# Shaping a minibinder against archease

The target is the protein archease from a Chloroflexota bacterium, possibly a single domain of it: MNAEFEIMEHTADVGIIAYGDNLSELFANAAKGLFSLIAELDNIEEGMFRDMEVTAPDRESLLVTWLNELIYLFDTENIIFRKFDIVQLDEKHLKARSYGRKVNATKHEIKTGVKAATYHMLEIKKTNGYQARVVFDI

The starting design is a 94-residue minibinder: NILKEILEGIPEELIKDNVLFITEEEPSKGGYYFDKKEGKFKLSGNGKEKEIEDSIIRIHLIAELKHLTFRYKDKPNSEAYKKAKELLAKAEAQ

Folding the sequences together gives this model.
Amino acid sequence: MNAEFEIMEHTADVGIIAYGDNLSELFANAAKGLFSLIAELDNIEEGMFRDMEVTAPDRESLLVTWLNELIYLFDTENIIFRKFDIVQLDEKHLKARSYGRKVNATKHEIKTGVKAATYHMLEIKKTNGYQARVVFDI
Amino acid sequence: NILKEILEGIPEELIKDNVLFITEEEPSKGGYYFDKKEGKFKLSGNGKEKEIEDSIIRIHLIAELKHLTFRYKDKPNSEAYKKAKELLAKAEAQ
Repeated sequence: MNAEFEIMEHTADVGIIAYGDNLSELFANAAKGLFSLIAELDNIEEGMFRDMEVTAPDRESLLVTWLNELIYLFDTENIIFRKFDIVQLDEKHLKARSYGRKVNATKHEIKTGVKAATYHMLEIKKTNGYQARVVFDI
Repeated sequence: NILKEILEGIPEELIKDNVLFITEEEPSKGGYYFDKKEGKFKLSGNGKEKEIEDSIIRIHLIAELKHLTFRYKDKPNSEAYKKAKELLAKAEAQ
């Protein structure tokens, strides 16, 4: 698959369909999709980073937990992330380094506020590659 | 169960907007909930349910309470904010 993610705007639901050849790539592309909803990413520099570690009961809940940690960091530290290095990923644990830049209101275009990634219609499936559907609360 | 009590103590105005913790009447929404009939926490998603240990619930409850206290920090005198901070401290003490 060549696409990293697609924006899903169907009726009242806003979300993404993310793709990856493996789970680490899938998780990174889901995070990129999330931040593409939050901000215009083309001009975001990758000059700072945050190391992240999250735990969850299974890989579907791990995806939601990780995306919500990213939302928390955006809310609390005002960092727009655009690159995601998944250092370790198993069914219950993720370690990553996420790269981006502090919001600069004169340079950066903020699009949509995202309150949370949700469990609504949450799905990870494998066919030839991996695909995930995540619905967000805007 | 102290974690159940903490979850139930979250002000309705905050828990109503919460999409990670749901009530047992809403399993199709997906999320963590307390099953009163079985006396256990569960995770509902994609038509399936999974029993979840209290130690895992504590982790996610703390994370959510941190989000809630941050979201409402500009209203420090509100009863909702004060209650959320109290519940966060209780969860962290477990």

The site spans a target loop carrying Ala56 and Pro57, a helical face running through Thr65, Asn68, Tyr72, Asp75 and Thr76, and a stretch of strand and loop around Ala116, Tyr119 and His120. Every structure and effect described here comes from computer prediction, and none has been confirmed by experiment.

Each mutant is made from the best design so far and ranked against it.

## 1. I52Y and F70L

The binder's Ile52, in a loop, rests on target Pro57, while Phe70 in helix 3 lies against target Asp75 and Thr76. What happens if the first gains an aromatic ring and the second loses one?

Result: The pair is predicted to be very harmful. No reliable binding pose emerges, so crowding at Pro57 and reduced coverage of the target helix are only possibilities.

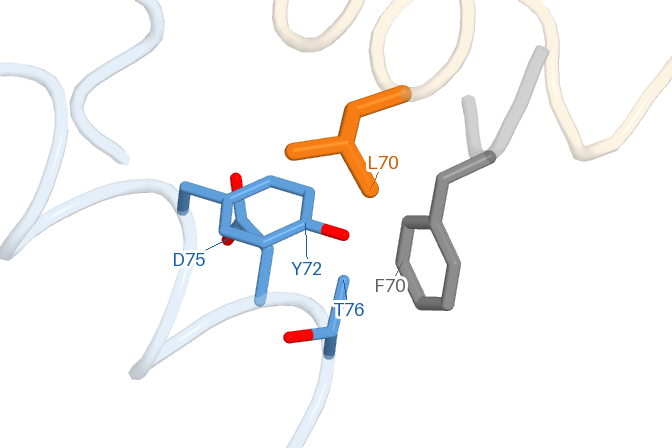
F70L is shown with the old side chain in gray, the new one in orange, and target Tyr72, Asp75 and Thr76 in blue. In every panel, a dashed line is a polar contact in that particular model; some don't hold up in repeat predictions, and the text doesn't count them.

## 2. I56R and F70I

Ile56, in the binder's helix 3, also touches target Pro57. Can arginine take its place while isoleucine replaces Phe70 against target Asp75 and Thr76?

Result: These substitutions are predicted to be very harmful, and the binder's placement is uncertain. A charged side chain may suit proline's nonpolar ring poorly, but either change could be responsible.

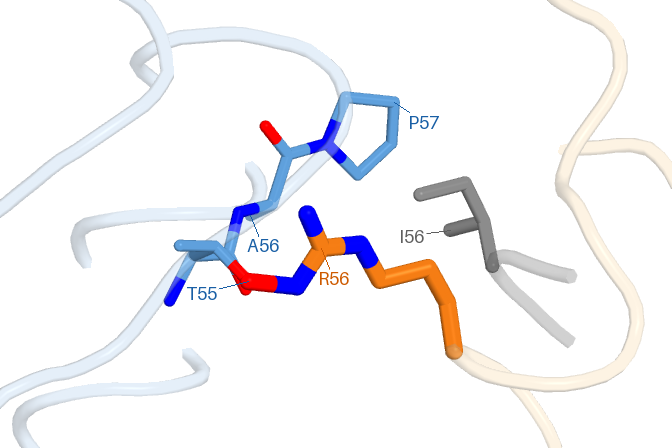
I56R is shown with target Thr55, Ala56 and Pro57.

## 3. L20K and F70S

The binder's loop residue Leu20 leans on target Tyr119, and Phe70 covers target Asp75 and Thr76. What if both become polar?

Result: The prediction is that this is harmful. There is no dependable pose to inspect, though the loss of nonpolar surface is a plausible cause.

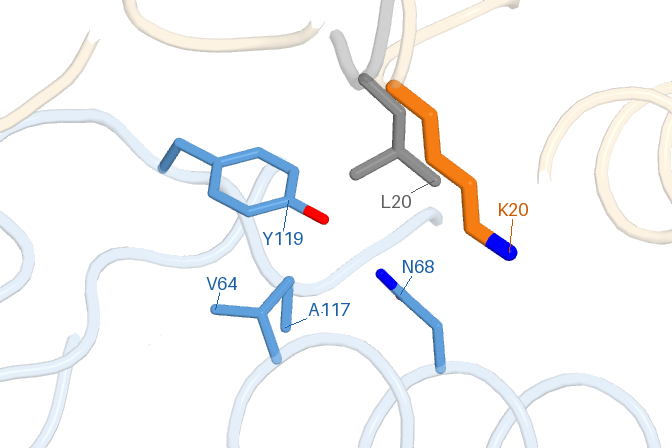
L20K appears beside target Val64, Asn68, Ala117 and Tyr119.

## 4. D17S and F70I

Asp17, in the binder's helix 2, has no consistent partner on the target. How does serine fare there, combined with isoleucine where Phe70 meets the target helix?

Result: This mutant is predicted to be harmful, with no trustworthy pose. Every mutant lacking Phe70 has lost ground, which suggests that its broad ring matters, although none changes it alone.

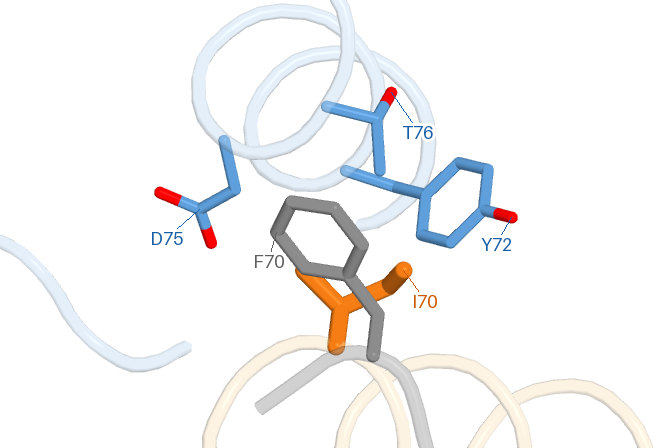
F70I is shown with target Tyr72, Asp75 and Thr76.

## 5. K50N and H67L

Lys50, in the binder's strand 3, hydrogen-bonds to the backbone of target Pro57, and His67 in helix 3 sits against target Asn68 and Tyr72. What follows from shortening the first and making the second nonpolar?

Result: Together they are predicted to be very harmful. Asparagine may be too short to keep the hydrogen bond, but the pose is too uncertain to tell.

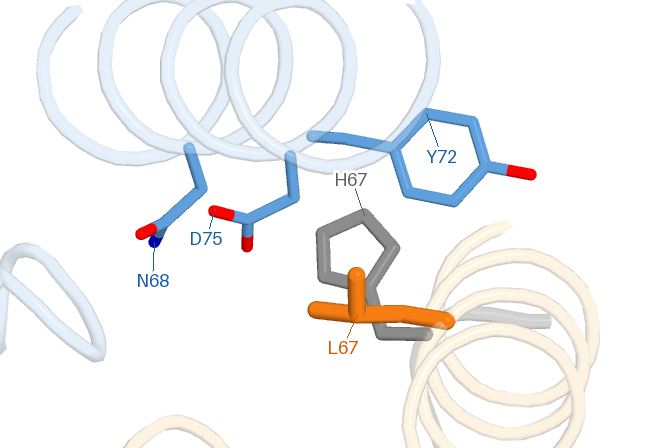
H67L is laid onto the earlier design's pose, beside target Asn68, Tyr72 and Asp75.

## 6. G30I

Gly30, in a binder loop, just grazes target Tyr119. What does a branched, nonpolar side chain do here?

Result: On its own, the substitution is predicted to be very harmful, leaving no credible pose. Glycine allows backbone angles that isoleucine resists, so the loop may need that freedom, or it may simply lack room.

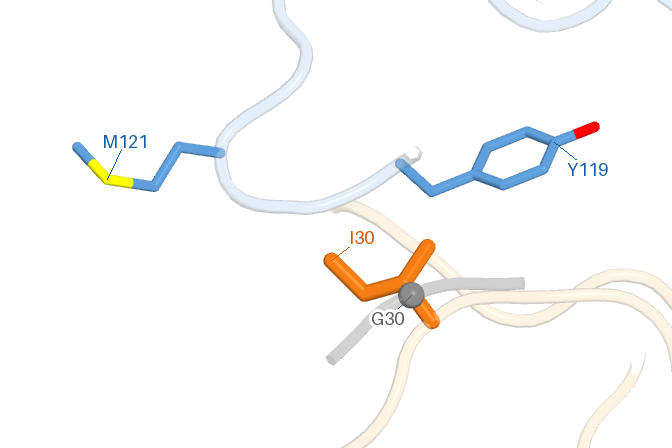
G30I appears with target Tyr119 and Met121.

## 7. L43M and H67N

Leu43, in the binder's strand 2, contacts target Tyr119, while His67 meets target Asn68 and Tyr72. Can methionine and asparagine stand in for them?

Result: The exchange is predicted to be very harmful. Both substitutions are fairly conservative, and without a reliable pose there are no contacts to explain the loss.

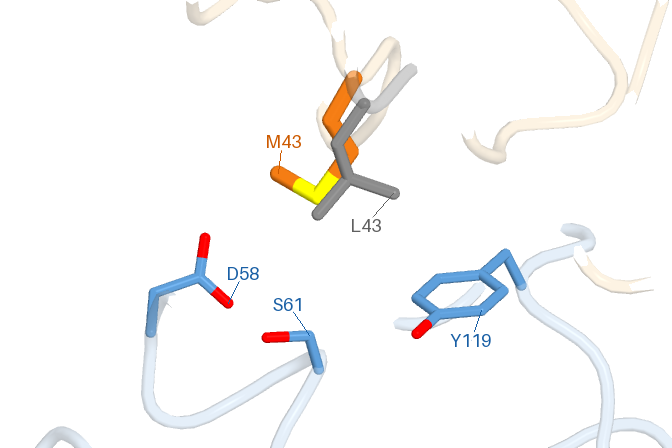
L43M is laid onto the earlier design's pose, beside target Asp58, Ser61 and Tyr119.

## 8. G45I

Gly45, in the binder's strand 2, makes no lasting contact with the target. What does a branched, nonpolar side chain do here?

Result: The substitution is predicted to be very helpful, and this mutant becomes the best design so far. Ile45 settles against target Tyr119 and Leu122, and binder Asp17 gains a salt bridge to target Lys115. Isoleucine favors strands and probably covers nonpolar surface that glycine leaves open. Compare position 30, where the same exchange in a loop has the opposite effect.

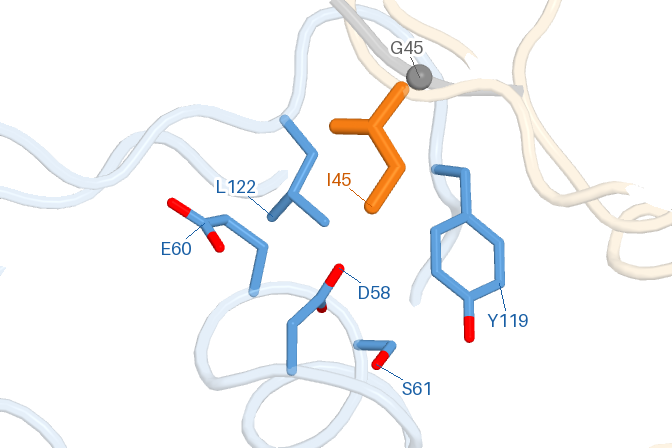
G45I is shown with target Asp58, Glu60, Ser61, Tyr119 and Leu122.

## 9. G31M

With G45I carried forward, consider Gly31 in the binder's strand 1, which brushes target Tyr119. What if it becomes methionine?

Result: Methionine is predicted to be very harmful. It reaches target Ser61 and Tyr119, and binder Val19 picks up target Ala116. However, binder Leu20 and Tyr32 lose their packing on Tyr119, and the Asp17 salt bridge disappears. The new side chain seems to displace better contacts than it supplies.

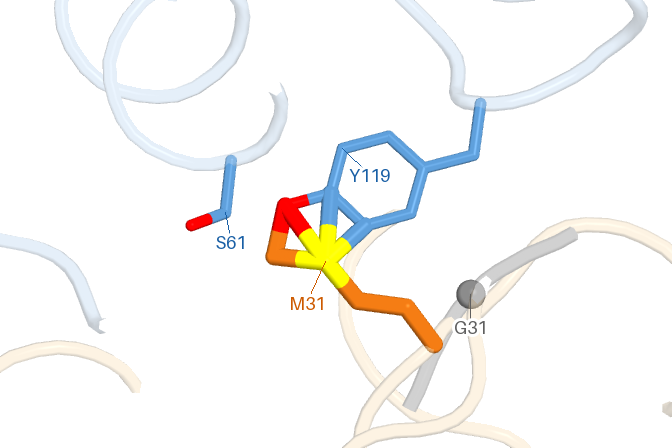
G31M appears beside target Ser61 and Tyr119.

## 10. N46M and I56S

The binder's loop residue Asn46 hydrogen-bonds to the backbone of target Leu122, and Ile56 rests on target Pro57. What if the polar position turns nonpolar, and the nonpolar one polar?

Result: The combination is predicted to be very harmful. Met46 lies against target Met121 without the hydrogen bond, and Ser56 hardly reaches Pro57. Binder His60 loses its bond to the backbone of target Thr55, although Val19 gains target Ala116. The added packing apparently cannot repay these losses.

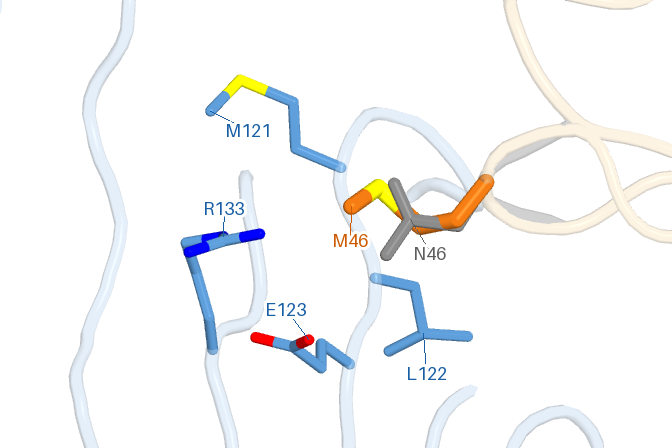
N46M is shown with target Met121, Leu122, Glu123 and Arg133.

## 11. K29P and K90L

Lys29, in a binder loop, now only skims target Tyr119 and His120, while Lys90 in helix 4 has no regular target contact. How do proline and leucine compare with these lysines?

Result: They are predicted to be harmful. Pro29 presses on His120, but binder Tyr32 loses its packing on Tyr119. Proline may stiffen the loop unfavorably, though an effect of K90L cannot be excluded.

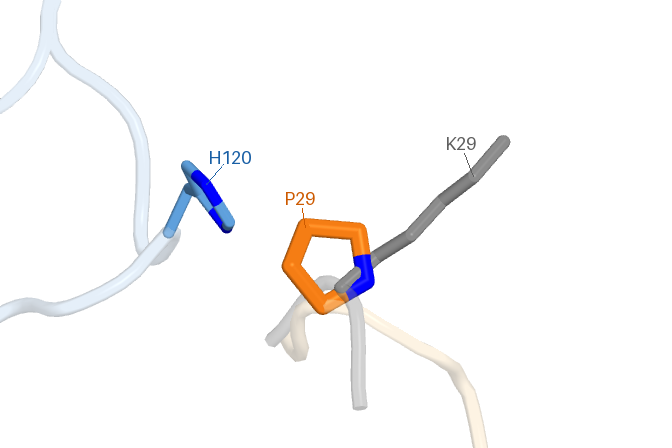
K29P appears next to target His120.

## 12. L20N and H67R

The binder's Leu20 leans on target Tyr119, and His67 now lies against target Ile71 and Tyr72. What comes of placing asparagine in that loop and arginine in that helix?

Result: The pair is predicted to be helpful, and both substitutions join G45I in the best design so far. Asn20 only brushes Tyr119, as Arg67 does Tyr72. Binder Val19 trades target Asp137 for Ala116, and Ile45 adds target Ser61, while the Asp17 salt bridge and Tyr32's packing on Tyr119 are lost. The binder may be seated a little differently, but the contacts do not clearly explain the gain, and neither substitution can take the credit alone.

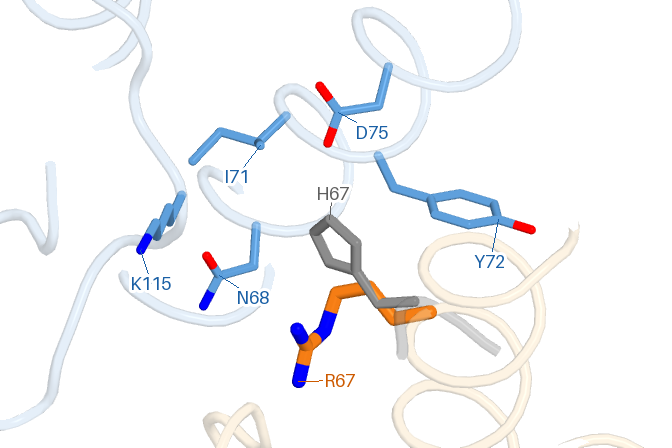
H67R is shown with target Asn68, Ile71, Tyr72, Asp75 and Lys115.

## 13. I56Y and R71S

In the binder's helix 3, Ile56 contacts target Pro57 and Arg71 grazes target Lys115. What if the first grows and the second shrinks?

Result: This is predicted to be harmless, ranking about level, and the best design so far is retained. Tyr56 spreads across target Thr55, Ala56 and Pro57, while Ser71 has no stable partner. Binder Lys50 gains a salt bridge to target Asp58, but Leu43 leaves Pro57 and Ile45 leaves target Ser61. Gains and losses may roughly cancel.

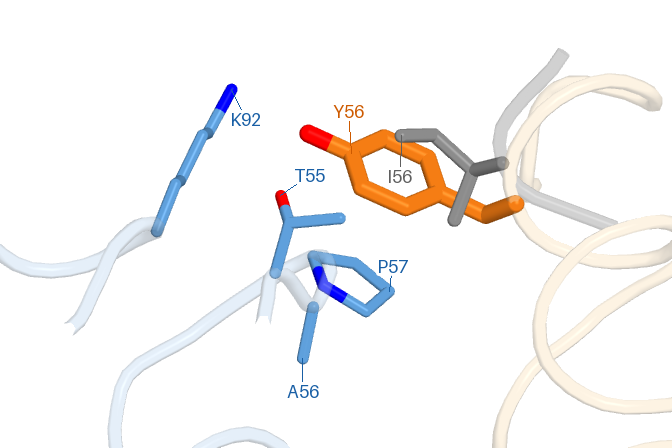
I56Y appears with target Thr55, Ala56, Pro57 and Lys92.

## 14. Y32N and R71E

Tyr32, in the binder's strand 1, sits against target Pro57, and Arg71 lightly touches target Lys115. What is the effect of removing the ring and reversing the charge?

Result: The predicted effect is very harmful. Asn32 merely skims target Tyr119, Glu71 forms no salt bridge with Lys115, and binder Ile45 loses target Ser61. Aromatic rings pair well with proline, so losing Tyr32 is a likely cause, though it is not tested separately.

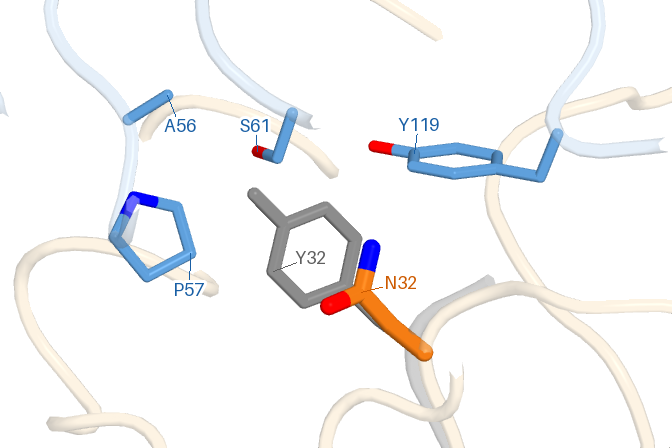
Y32N is shown with target Ala56, Pro57, Ser61 and Tyr119.

## 15. L43Y and I45H

On the binder's strand 2, Leu43 touches target Pro57 and Tyr119, and Ile45 touches target Ser61, Tyr119 and Leu122. How do rings capable of hydrogen bonding fare here?

Result: They are predicted to be very harmful. Tyr43 keeps leucine's partners, adds target Ser61 and Asp58, and hydrogen-bonds to the latter. His45 meets target Glu60 and bonds to the backbone of Leu122, but gives up isoleucine's packing. Binder Val19 and Ile56 also come away from target Ala116 and Pro57, respectively. The new hydrogen bonds probably cannot replace a close nonpolar fit.

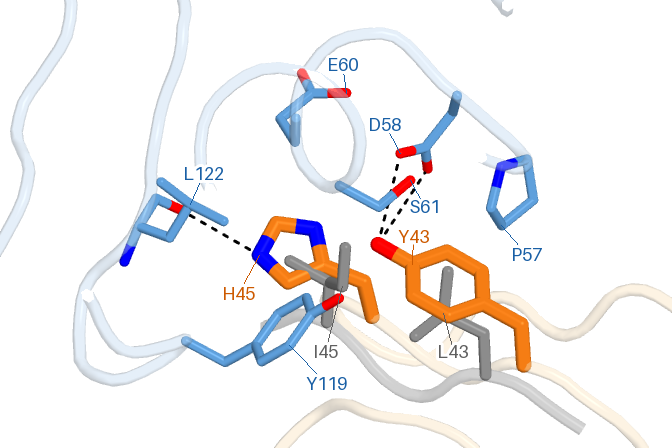
L43Y and I45H appear with target Pro57, Asp58, Glu60, Ser61, Tyr119 and Leu122.

## 16. R67L and R71Q

The binder's Arg67 and Arg71, both in helix 3, make only glancing contact with target Tyr72 and Lys115, respectively. What happens when both lose their charge?

Result: This mutant is predicted to be very harmful. Leu67 lies against target Asn68 and Tyr72, and Gln71 against Lys115. Binder Asn20 packs against target Tyr119 and bonds to its backbone and that of Ala117. Yet binder Val19, Tyr32 and Ile45 lose target Ala116, Pro57 and Ser61, respectively. Perhaps the binder shifts away from the contacts that matter more.

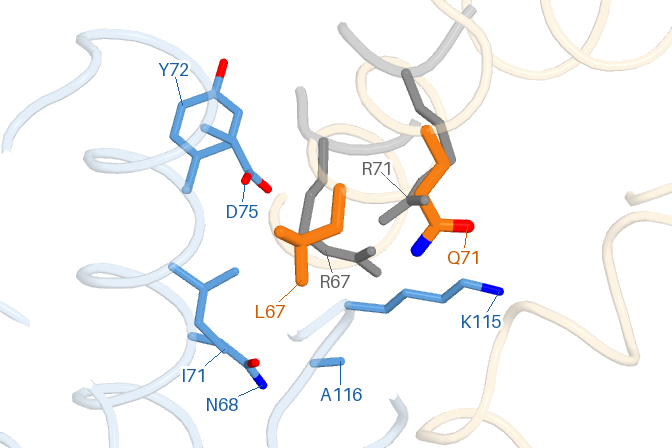
R67L and R71Q are shown with target Asn68, Ile71, Tyr72, Asp75, Lys115 and Ala116.

## What this target wants

The best design overall is mutant 12, which carries L20N, G45I and H67R. It ranks far above the starting design, and its interface is predicted with confidence.

Its sequence is: NILKEILEGIPEELIKDNVNFITEEEPSKGGYYFDKKEGKFKLSINGKEKEIEDSIIRIHLIAELKRLTFRYKDKPNSEAYKKAKELLAKAEAQ

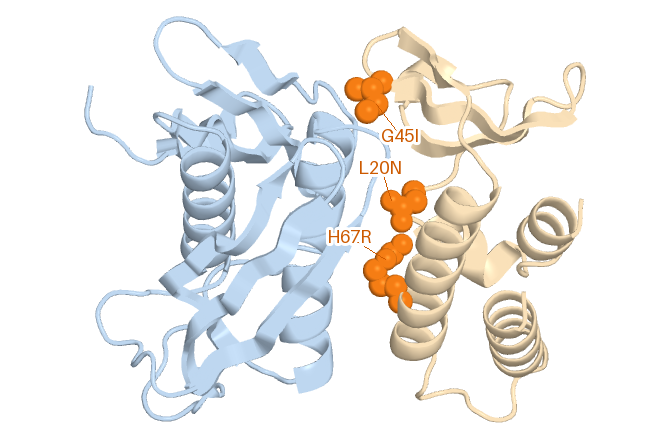
The whole final complex is shown with the target in pale blue, the binder in pale orange, and the side chains that differ from the start as orange spheres.

The predictions favor nonpolar packing around two landmarks on the target, Tyr119 and Pro57. The clearest case is isoleucine at binder position 45, which covers target Ser61, Tyr119 and Leu122. Binder Leu43 bridges both landmarks, while Tyr32, Ile52 and Ile56 gather around Pro57. Position 56 appears to suit a bulky, uncharged residue, since the tyrosine mutant holds level while those with serine or arginine fall, each alongside a second substitution.

Around this core, the favored design uses Asn46, Lys50 and His60 to hydrogen-bond to the target backbone at Leu122, Pro57 and Thr55, respectively. It also keeps Val19 on target Ala116 and an aromatic Phe70 on target Asp75 and Thr76. The binder's Asn20 and Arg67 are favored as a pair, despite their light contact.

The predictions argue against bulky replacements for binder Gly30 and Gly31 and, less directly, against removing the rings at positions 32 and 70 or putting polar rings at 43 and 45 together. They also warn that a new contact can cost more than it brings when it disturbs the packing around target Pro57 and Tyr119.